# A nanobody against the HigB toxin, side chain by side chain

Our target is the RelE-like HigB toxin of a type II HigAB toxin-antitoxin system from Gammaproteobacteria: MKVVATHRLAEAKEKFPASKTALDGWFRIMNFTDFPSELALRQSFAEMRNSGNEYWFLVPGTTLLLKAMINFKAQVAMVKDIRPGVL

Our starting binder is a 117-residue nanobody: QVQLQESGGGLVQAGGSLRLSCAASGSRLKDLAVGWYRQAPGKQRELVAVIFRDFKFYADSVKGRFTISRDNAKNTVYLQMDSLRPEDTAVYYCNAEYTYRPGGFYWGQGTQVTVSS

Backbone model:
Amino acid sequence: MKVVATHRLAEAKEKFPASKTALDGWFRIMNFTDFPSELALRQSFAEMRNSGNEYWFLVPGTTLLLKAMINFKAQVAMVKDIRPGVL
Amino acid sequence: QVQLQESGGGLVQAGGSLRLSCAASGSRLKDLAVGWYRQAPGKQRELVAVIFRDFKFYADSVKGRFTISRDNAKNTVYLQMDSLRPEDTAVYYCNAEYTYRPGGFYWGQGTQVTVSS
Repeated sequence: MKVVATHRLAEAKEKFPASKTALDGWFRIMNFTDFPSELALRQSFAEMRNSGNEYWFLVPGTTLLLKAMINFKAQVAMVKDIRPGVL
Repeated sequence: QVQLQESGGGLVQAGGSLRLSCAASGSRLKDLAVGWYRQAPGKQRELVAVIFRDFKFYADSVKGRFTISRDNAKNTVYLQMDSLRPEDTAVYYCNAEYTYRPGGFYWGQGTQVTVSS
């Protein structure tokens, strides 16, 4: 899947430097893996939820929630927000 | 290195239309994710629309009024803004990014859109 609006990832890594490696890990998995469905995503991301096309990921090993809009047909994940939170 | 030039901003009455252009040099926009963002005075920059290949996204506040498109021959992305409202008043920024590497994104300088009632 292709991750877009990645300037939000860059900003989050500056705001939360201790989470930089974890955020890069999320990007690497999402950007270089094909996810044909929500079920396929759940096989790679244990701590996620969704409402419609909007997805929330607890970034592993952090307190950060990453909100993305996901279009499976286009294989695009658009980063919408990254902030501390819980699922 | 990508350089972006926004144009087409200006003053328009409510209900009017404008077309913003984001022309690029240094890379082909067809291979990039291109977004329009806006910042009103005293507010944070917000996403308006994104285009990447066949993917398009619109913020809820502009759905049905704004249309993002790309002309590959002109290496330009457009934002057609119809039924403009005073709350659409902002500086509009173009952003282009490579999807294969972190930190490969570029901003234009912005173009002012002012919608009078």

Let's look at the site. The target's strands present K2, V4, M69, N71, V76 and M78, and its helices present T6, H7, A10, K13, D24, F27 and N31. The nanobody meets the strands mainly with CDR1 and CDR2, and the helices with CDR3 and part of its framework. Numbering runs sequentially along each chain and follows no antibody scheme.

Every structure and outcome here comes from a computer prediction, and none is measured. Each candidate is made from, and compared with, the best design so far, which I call the parent sequence.

## CDR3 and the target's helices

We begin with P102L in CDR3, where the proline rests against the target's F27. The candidate is a better predicted binder and becomes the parent sequence. Leucine keeps F27 and also reaches the target's T6 and L9. Its longer nonpolar side chain probably fills the space between these helices more fully, although removing proline also frees the backbone.

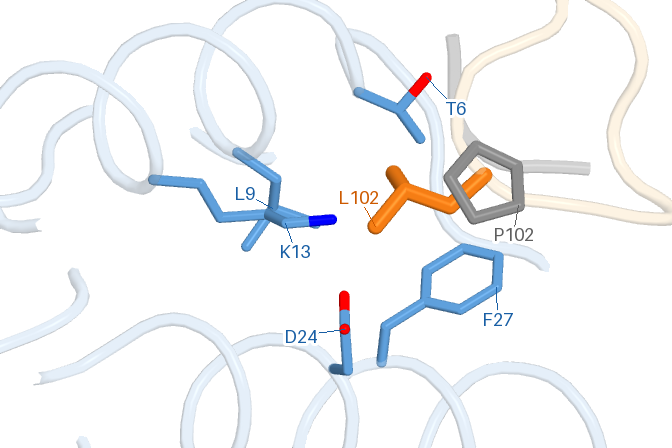
P102L, with the old side chain in gray, the new one in orange, and target residues T6, L9, K13, D24 and F27 in blue. These views use one predicted model apiece and draw its polar contacts as dashes; a bond that most other predictions lack is treated as absent in the text.

Further along the loop, F105S replaces a ring that lies against the target's H7 and A10. Predicted binding is about the same, so the parent sequence stays. Serine only grazes H7, and the binder's E97 loses touch with the target's V4. Apparently the ring contributes less here than its contacts suggest.

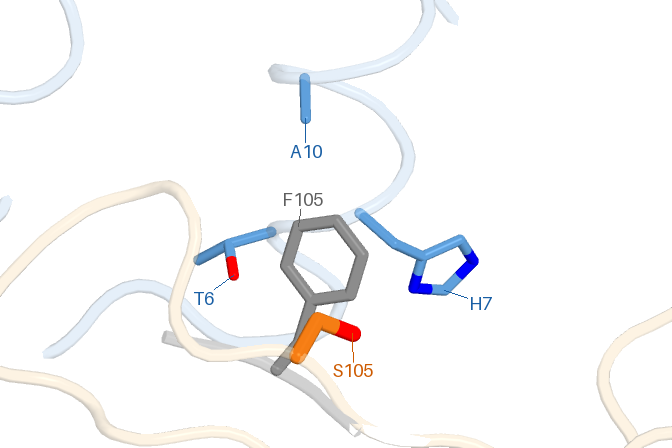
F105S beside target residues T6, H7 and A10.

What about a larger ring over the same H7 and A10, with F105W? We get a poorer predicted binder. Tryptophan keeps both partners and adds the target's T6, so the contacts alone don't explain the drop. Its bulk may be awkward to accommodate.

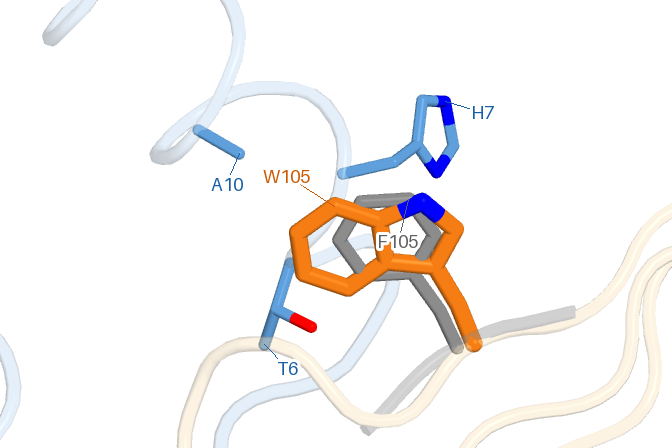
F105W beside target residues T6, H7 and A10.

Now take E97W, near the base of CDR3. The glutamate lies along the target's V4, A5 and T6, hydrogen bonding to the backbone of A5 and T6 and to the T6 side chain. This candidate is a far poorer predicted binder, with no reliable placement on the target. A bulky indole probably cannot fit against that backbone, and it cannot accept hydrogen bonds as a carboxylate does.

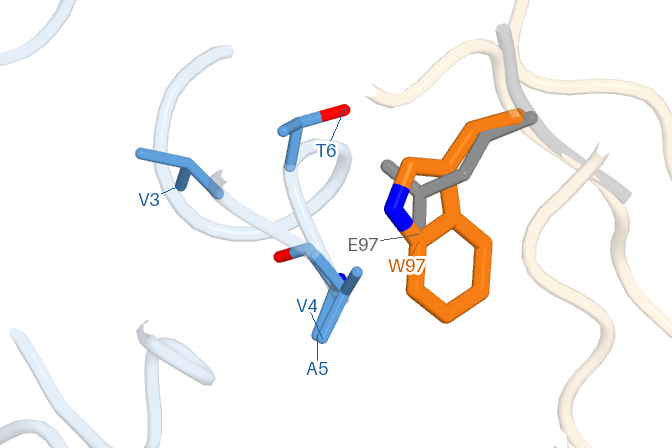
E97W, overlaid on the parent sequence's pose, with target residues V3, V4, A5 and T6.

With F105Y we add a hydroxyl to the ring that covers the target's H7 and A10. The result is neither a better nor a poorer predicted binder, and we keep phenylalanine. Tyrosine touches the same residues, and its hydroxyl seems to find nothing useful to do.

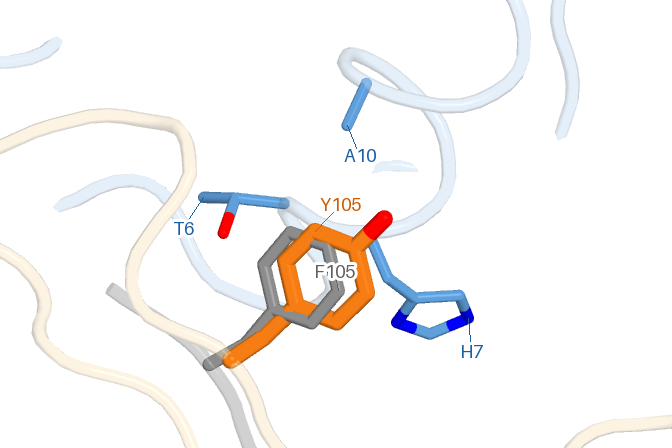
F105Y near the target's T6, H7 and A10.

L102R puts a positive charge where leucine sits among the target's T6, L9 and F27. It makes a much poorer predicted binder. Arginine gives up those contacts and ends up near the target's K13, which is also positive. The loop's contacts rearrange: the binder's Y100 picks up T6, F27 and a hydrogen bond to K13, while its T99 lets go of the target's K2 and N31. Charge repulsion and lost nonpolar packing are both plausible causes.

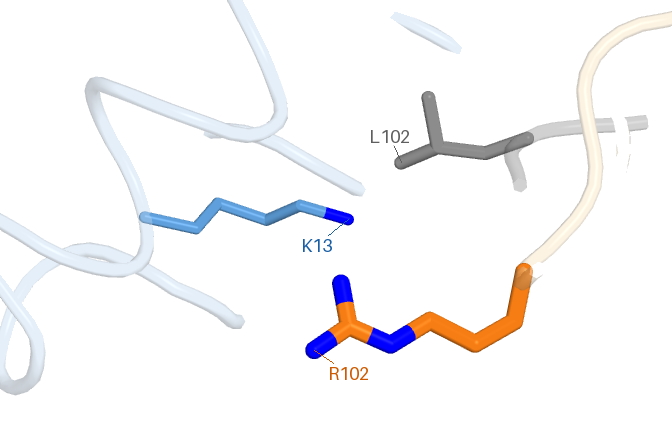
L102R and the target's K13, with the earlier binder overlaid on the new pose.

E97Q swaps acid for amide at the residue that hydrogen bonds to the target's A5 and T6. As a predicted binder it is on a par with the parent sequence, so E97 stays. Glutamine preserves those bonds and adds one to the backbone of the target's V3, while the binder's Y37 loses its hydrogen bond to the target's H7. Taken with the tryptophan result, this suggests that size and hydrogen bonding matter more here than charge.

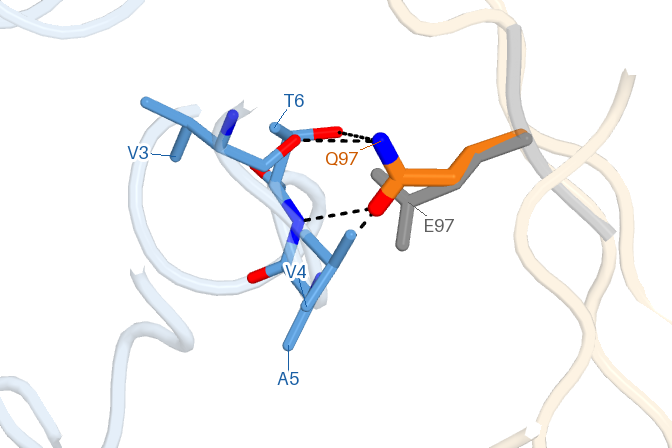
E97Q along target residues V3, V4, A5 and T6.

## CDR2, CDR1 and the target's strands

Over in CDR2, F55L changes a ring that touches the target's M69, N71, A74 and V76. This one is a poorer predicted binder. Leucine holds on to A74 and V76 but misses M69 and N71, though the binder's F57 now reaches V76. A broad, flat ring probably spans this patch better than a branched chain.

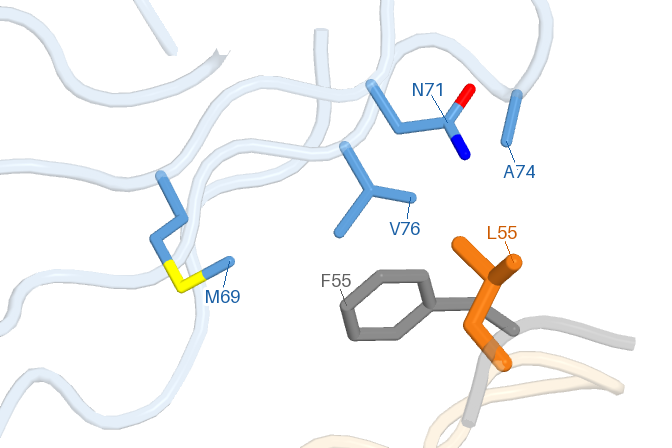
F55L among target residues M69, N71, A74 and V76.

F57L makes the same exchange at the ring that leans on the target's M78. Here we have a far poorer predicted binder. Leucine still meets M78, but other binder residues lose out: Y37 no longer hydrogen bonds to the target's H7, F52 leaves the target's V4, and F55 leaves its M69. I infer that F57 helps to seat the surrounding interface.

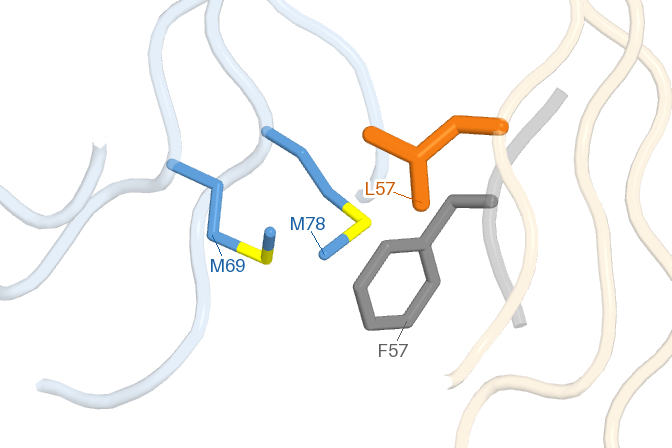
F57L with the target's M69 and M78.

In CDR1, A33I enlarges an alanine that touches the target's V4. That gives a better predicted binder, and we carry I33 forward alongside L102. Isoleucine still contacts V4, but the company around it changes: the binder's V50 joins in as F52 and E97 withdraw. At the target's T6, the binder's F105 takes over packing from E97, which keeps its hydrogen bonds. The likely gain is a snugger nonpolar fit around V4.

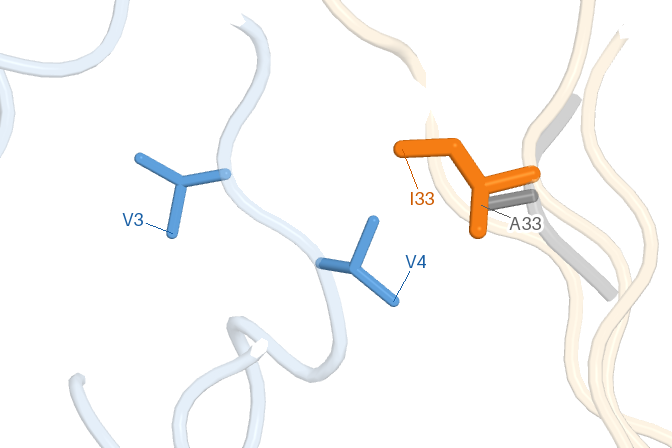
A33I next to target residues V3 and V4.

## CDR2 and CDR3 at the edges of the site

The next candidate combines F52Y, Y100E and G103D. In the parent sequence, F52 touches the target's K2 and V76, Y100 only brushes its N31 and F32, and G103 has no lasting contact. Together these mutations yield a better predicted binder, and all three enter the parent sequence.

Y52 stays on K2 but leaves V76, while E100 and D103 form salt bridges with the target's K2 and K13, respectively. The binder's L102 trades the target's T6 and L9 for D24, its F57 regains M69, and its E97 regains V4. Pairing acids with lysines is an appealing explanation, but we cannot credit any single mutation.

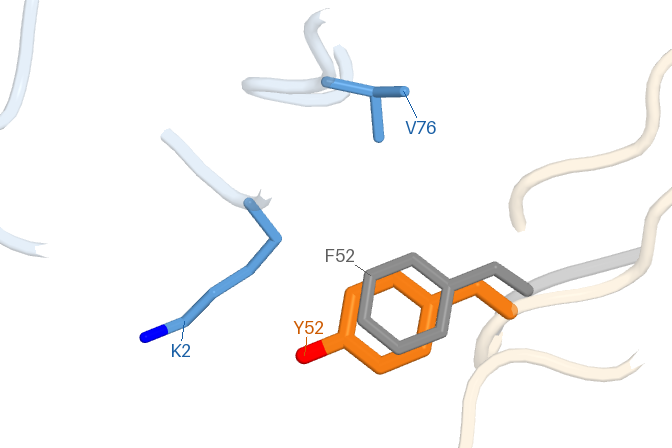
F52Y with target residues K2 and V76.

Now consider Y52A, L102I and F105L together. On the target, the tyrosine meets K2, the leucine meets D24 and F27, and the phenylalanine meets T6, H7 and A10. The combination is a much poorer predicted binder and settles into no trustworthy pose. Losing two rings and moving the branch point at 102 may remove too much packing, but the effects are tangled together.

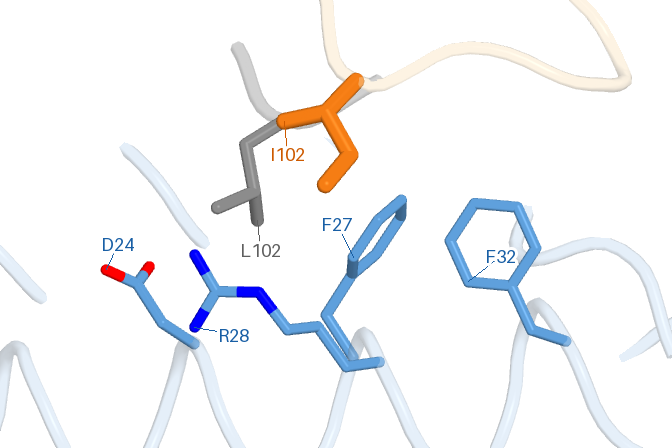
L102I, overlaid on the parent sequence's pose, with target residues D24, F27, R28 and F32.

Y52Q changes only the ring that lies against the target's K2. It is a far poorer predicted binder, and its position on the target is uncertain. Glutamine can hydrogen bond as tyrosine can, so what it probably lacks is the aromatic face that both tyrosine and phenylalanine offer to the lysine's carbon chain.

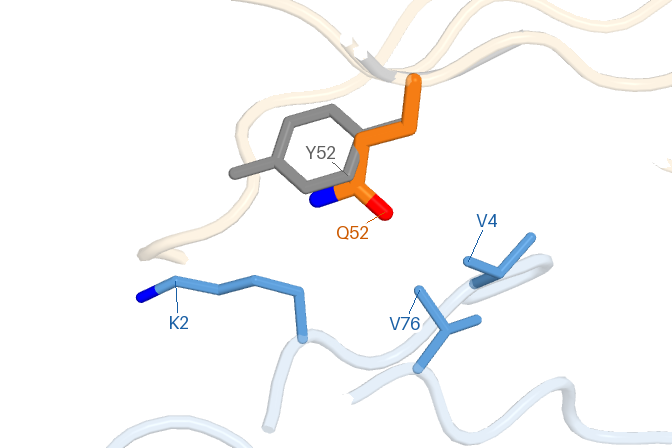
Y52Q, overlaid on the parent sequence's pose, near the target's K2, V4 and V76.

Staying in CDR2, we combine Y52G, F55W and F57Y. These residues cover, in turn, the target's K2, its N71, A74 and V76, and its M69 and M78. The outcome is a far poorer predicted binder, with no dependable complex to inspect. Loss of the ring at 52 would fit the glutamine result, although the larger side chains at 55 and 57 could also crowd the strands.

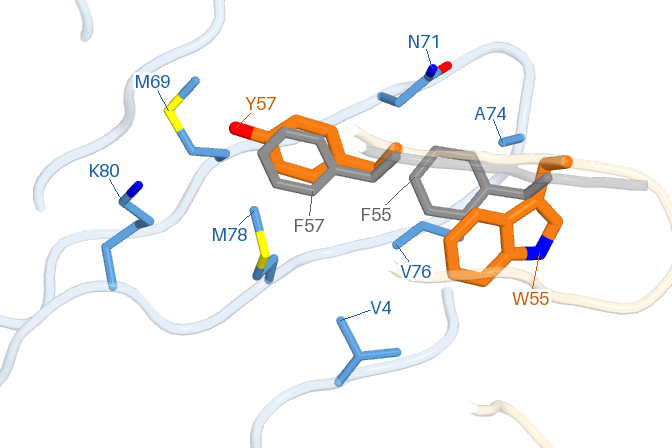
F55W and F57Y with target residues V4, M69, N71, A74, V76, M78 and K80.

## Around the target's first strand and its neighbours

Y52F, E97D and F105L come as a group. They alter the ring on the target's K2, the glutamate bonded to its A5 and T6, and the ring over its T6, H7 and A10. This is a much poorer predicted binder, for which no convincing pose emerges. Earlier designs dock with F52, and one tolerates serine at 105, so I suspect that aspartate is too short to reach the target backbone. No candidate isolates that mutation, however.

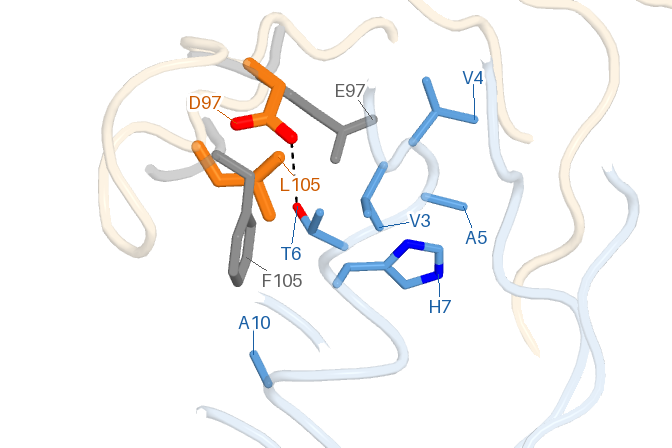
E97D and F105L beside the target's V3, V4, A5, T6, H7 and A10.

I33V trims one carbon from the side chain resting on the target's V4. The candidate turns out to be a far poorer predicted binder. Valine still touches V4, but the binder's V50 no longer does, and its F55 and F105 lose the target's N71 and T6, respectively. Isoleucine may fill a space that alanine and valine leave open, though these modest contact changes don't fully explain so large a drop.

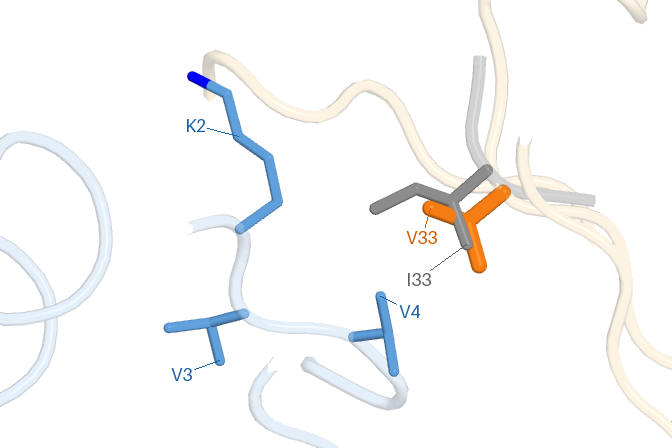
I33V with target residues K2, V3 and V4.

F55Q puts an amide in place of the ring covering the target's N71, A74 and V76. We get a much poorer predicted binder that cannot be placed with any certainty. As with leucine, the suggestion is that this largely nonpolar patch suits a wide hydrophobic surface, which glutamine cannot supply.

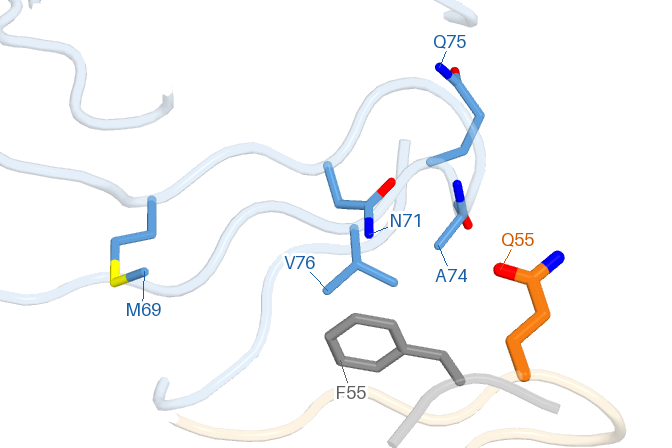
F55Q among the target's M69, N71, A74, Q75 and V76.

Back in CDR3, we combine E97Y, D103I and F105T. The glutamate hydrogen bonds to the target's A5 and T6, the aspartate pairs with its K13, and the phenylalanine covers its T6, H7 and A10. A far poorer predicted binder results, without a credible binding pose. Isoleucine cannot form a salt bridge, and tyrosine at 97 may share tryptophan's difficulty, but we cannot divide the loss among the three.

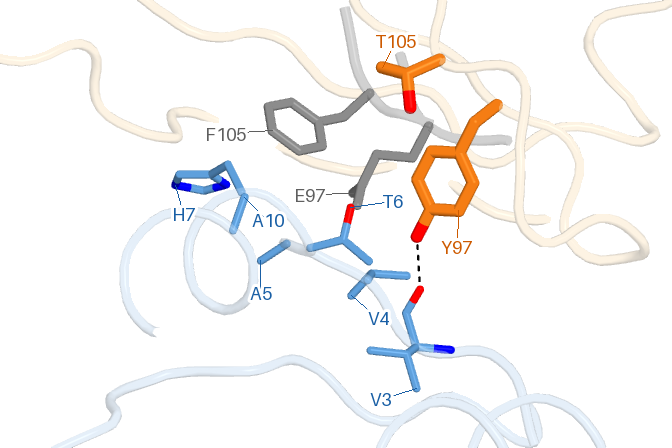
E97Y and F105T along target residues V3, V4, A5, T6, H7 and A10.

## What this target wants

The best design overall carries A33I, F52Y, Y100E, P102L and G103D. It is a far better predicted binder than our starting nanobody, and its interface is modelled with confidence.

Here is its sequence: QVQLQESGGGLVQAGGSLRLSCAASGSRLKDLIVGWYRQAPGKQRELVAVIYRDFKFYADSVKGRFTISRDNAKNTVYLQMDSLRPEDTAVYYCNAEYTERLDGFYWGQGTQVTVSS

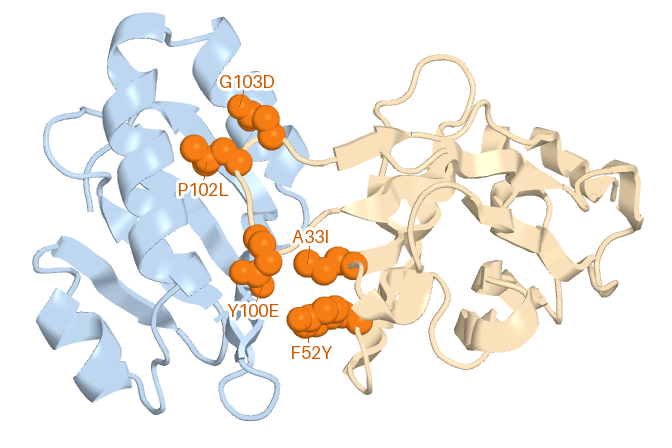
The whole final complex, with the target in pale blue, the binder in pale orange, and side chains that differ from the start as orange spheres.

Over the target's strands, the predictions favor close nonpolar coverage. That means isoleucine at binder position 33 against V4, an aromatic ring at 52 against K2, and phenylalanines at 55 and 57 across M69, N71, A74, V76 and M78. The framework's Y37 and W107 touch the target's H7, and its L47 touches M78, though no candidate tests them.

In CDR3, they favor glutamate at 97 for hydrogen bonding to the target's A5 and T6, with glutamine doing about as well where it is tried, and leucine at 102 against the target's F27. Acids at 100 and 103, facing the target's K2 and K13, are favored as a set with Y52. Position 105 looks more forgiving, accepting phenylalanine, tyrosine or serine.

The predictions argue against tryptophan at 97 or 105, arginine at 102 near the target's K13, a shorter side chain at 33, and giving up any of the rings at 52, 55 and 57. Be wary even of conservative mutations: F57L and I33V both keep their own target partner, yet their neighbours lose contacts and predicted binding falls sharply.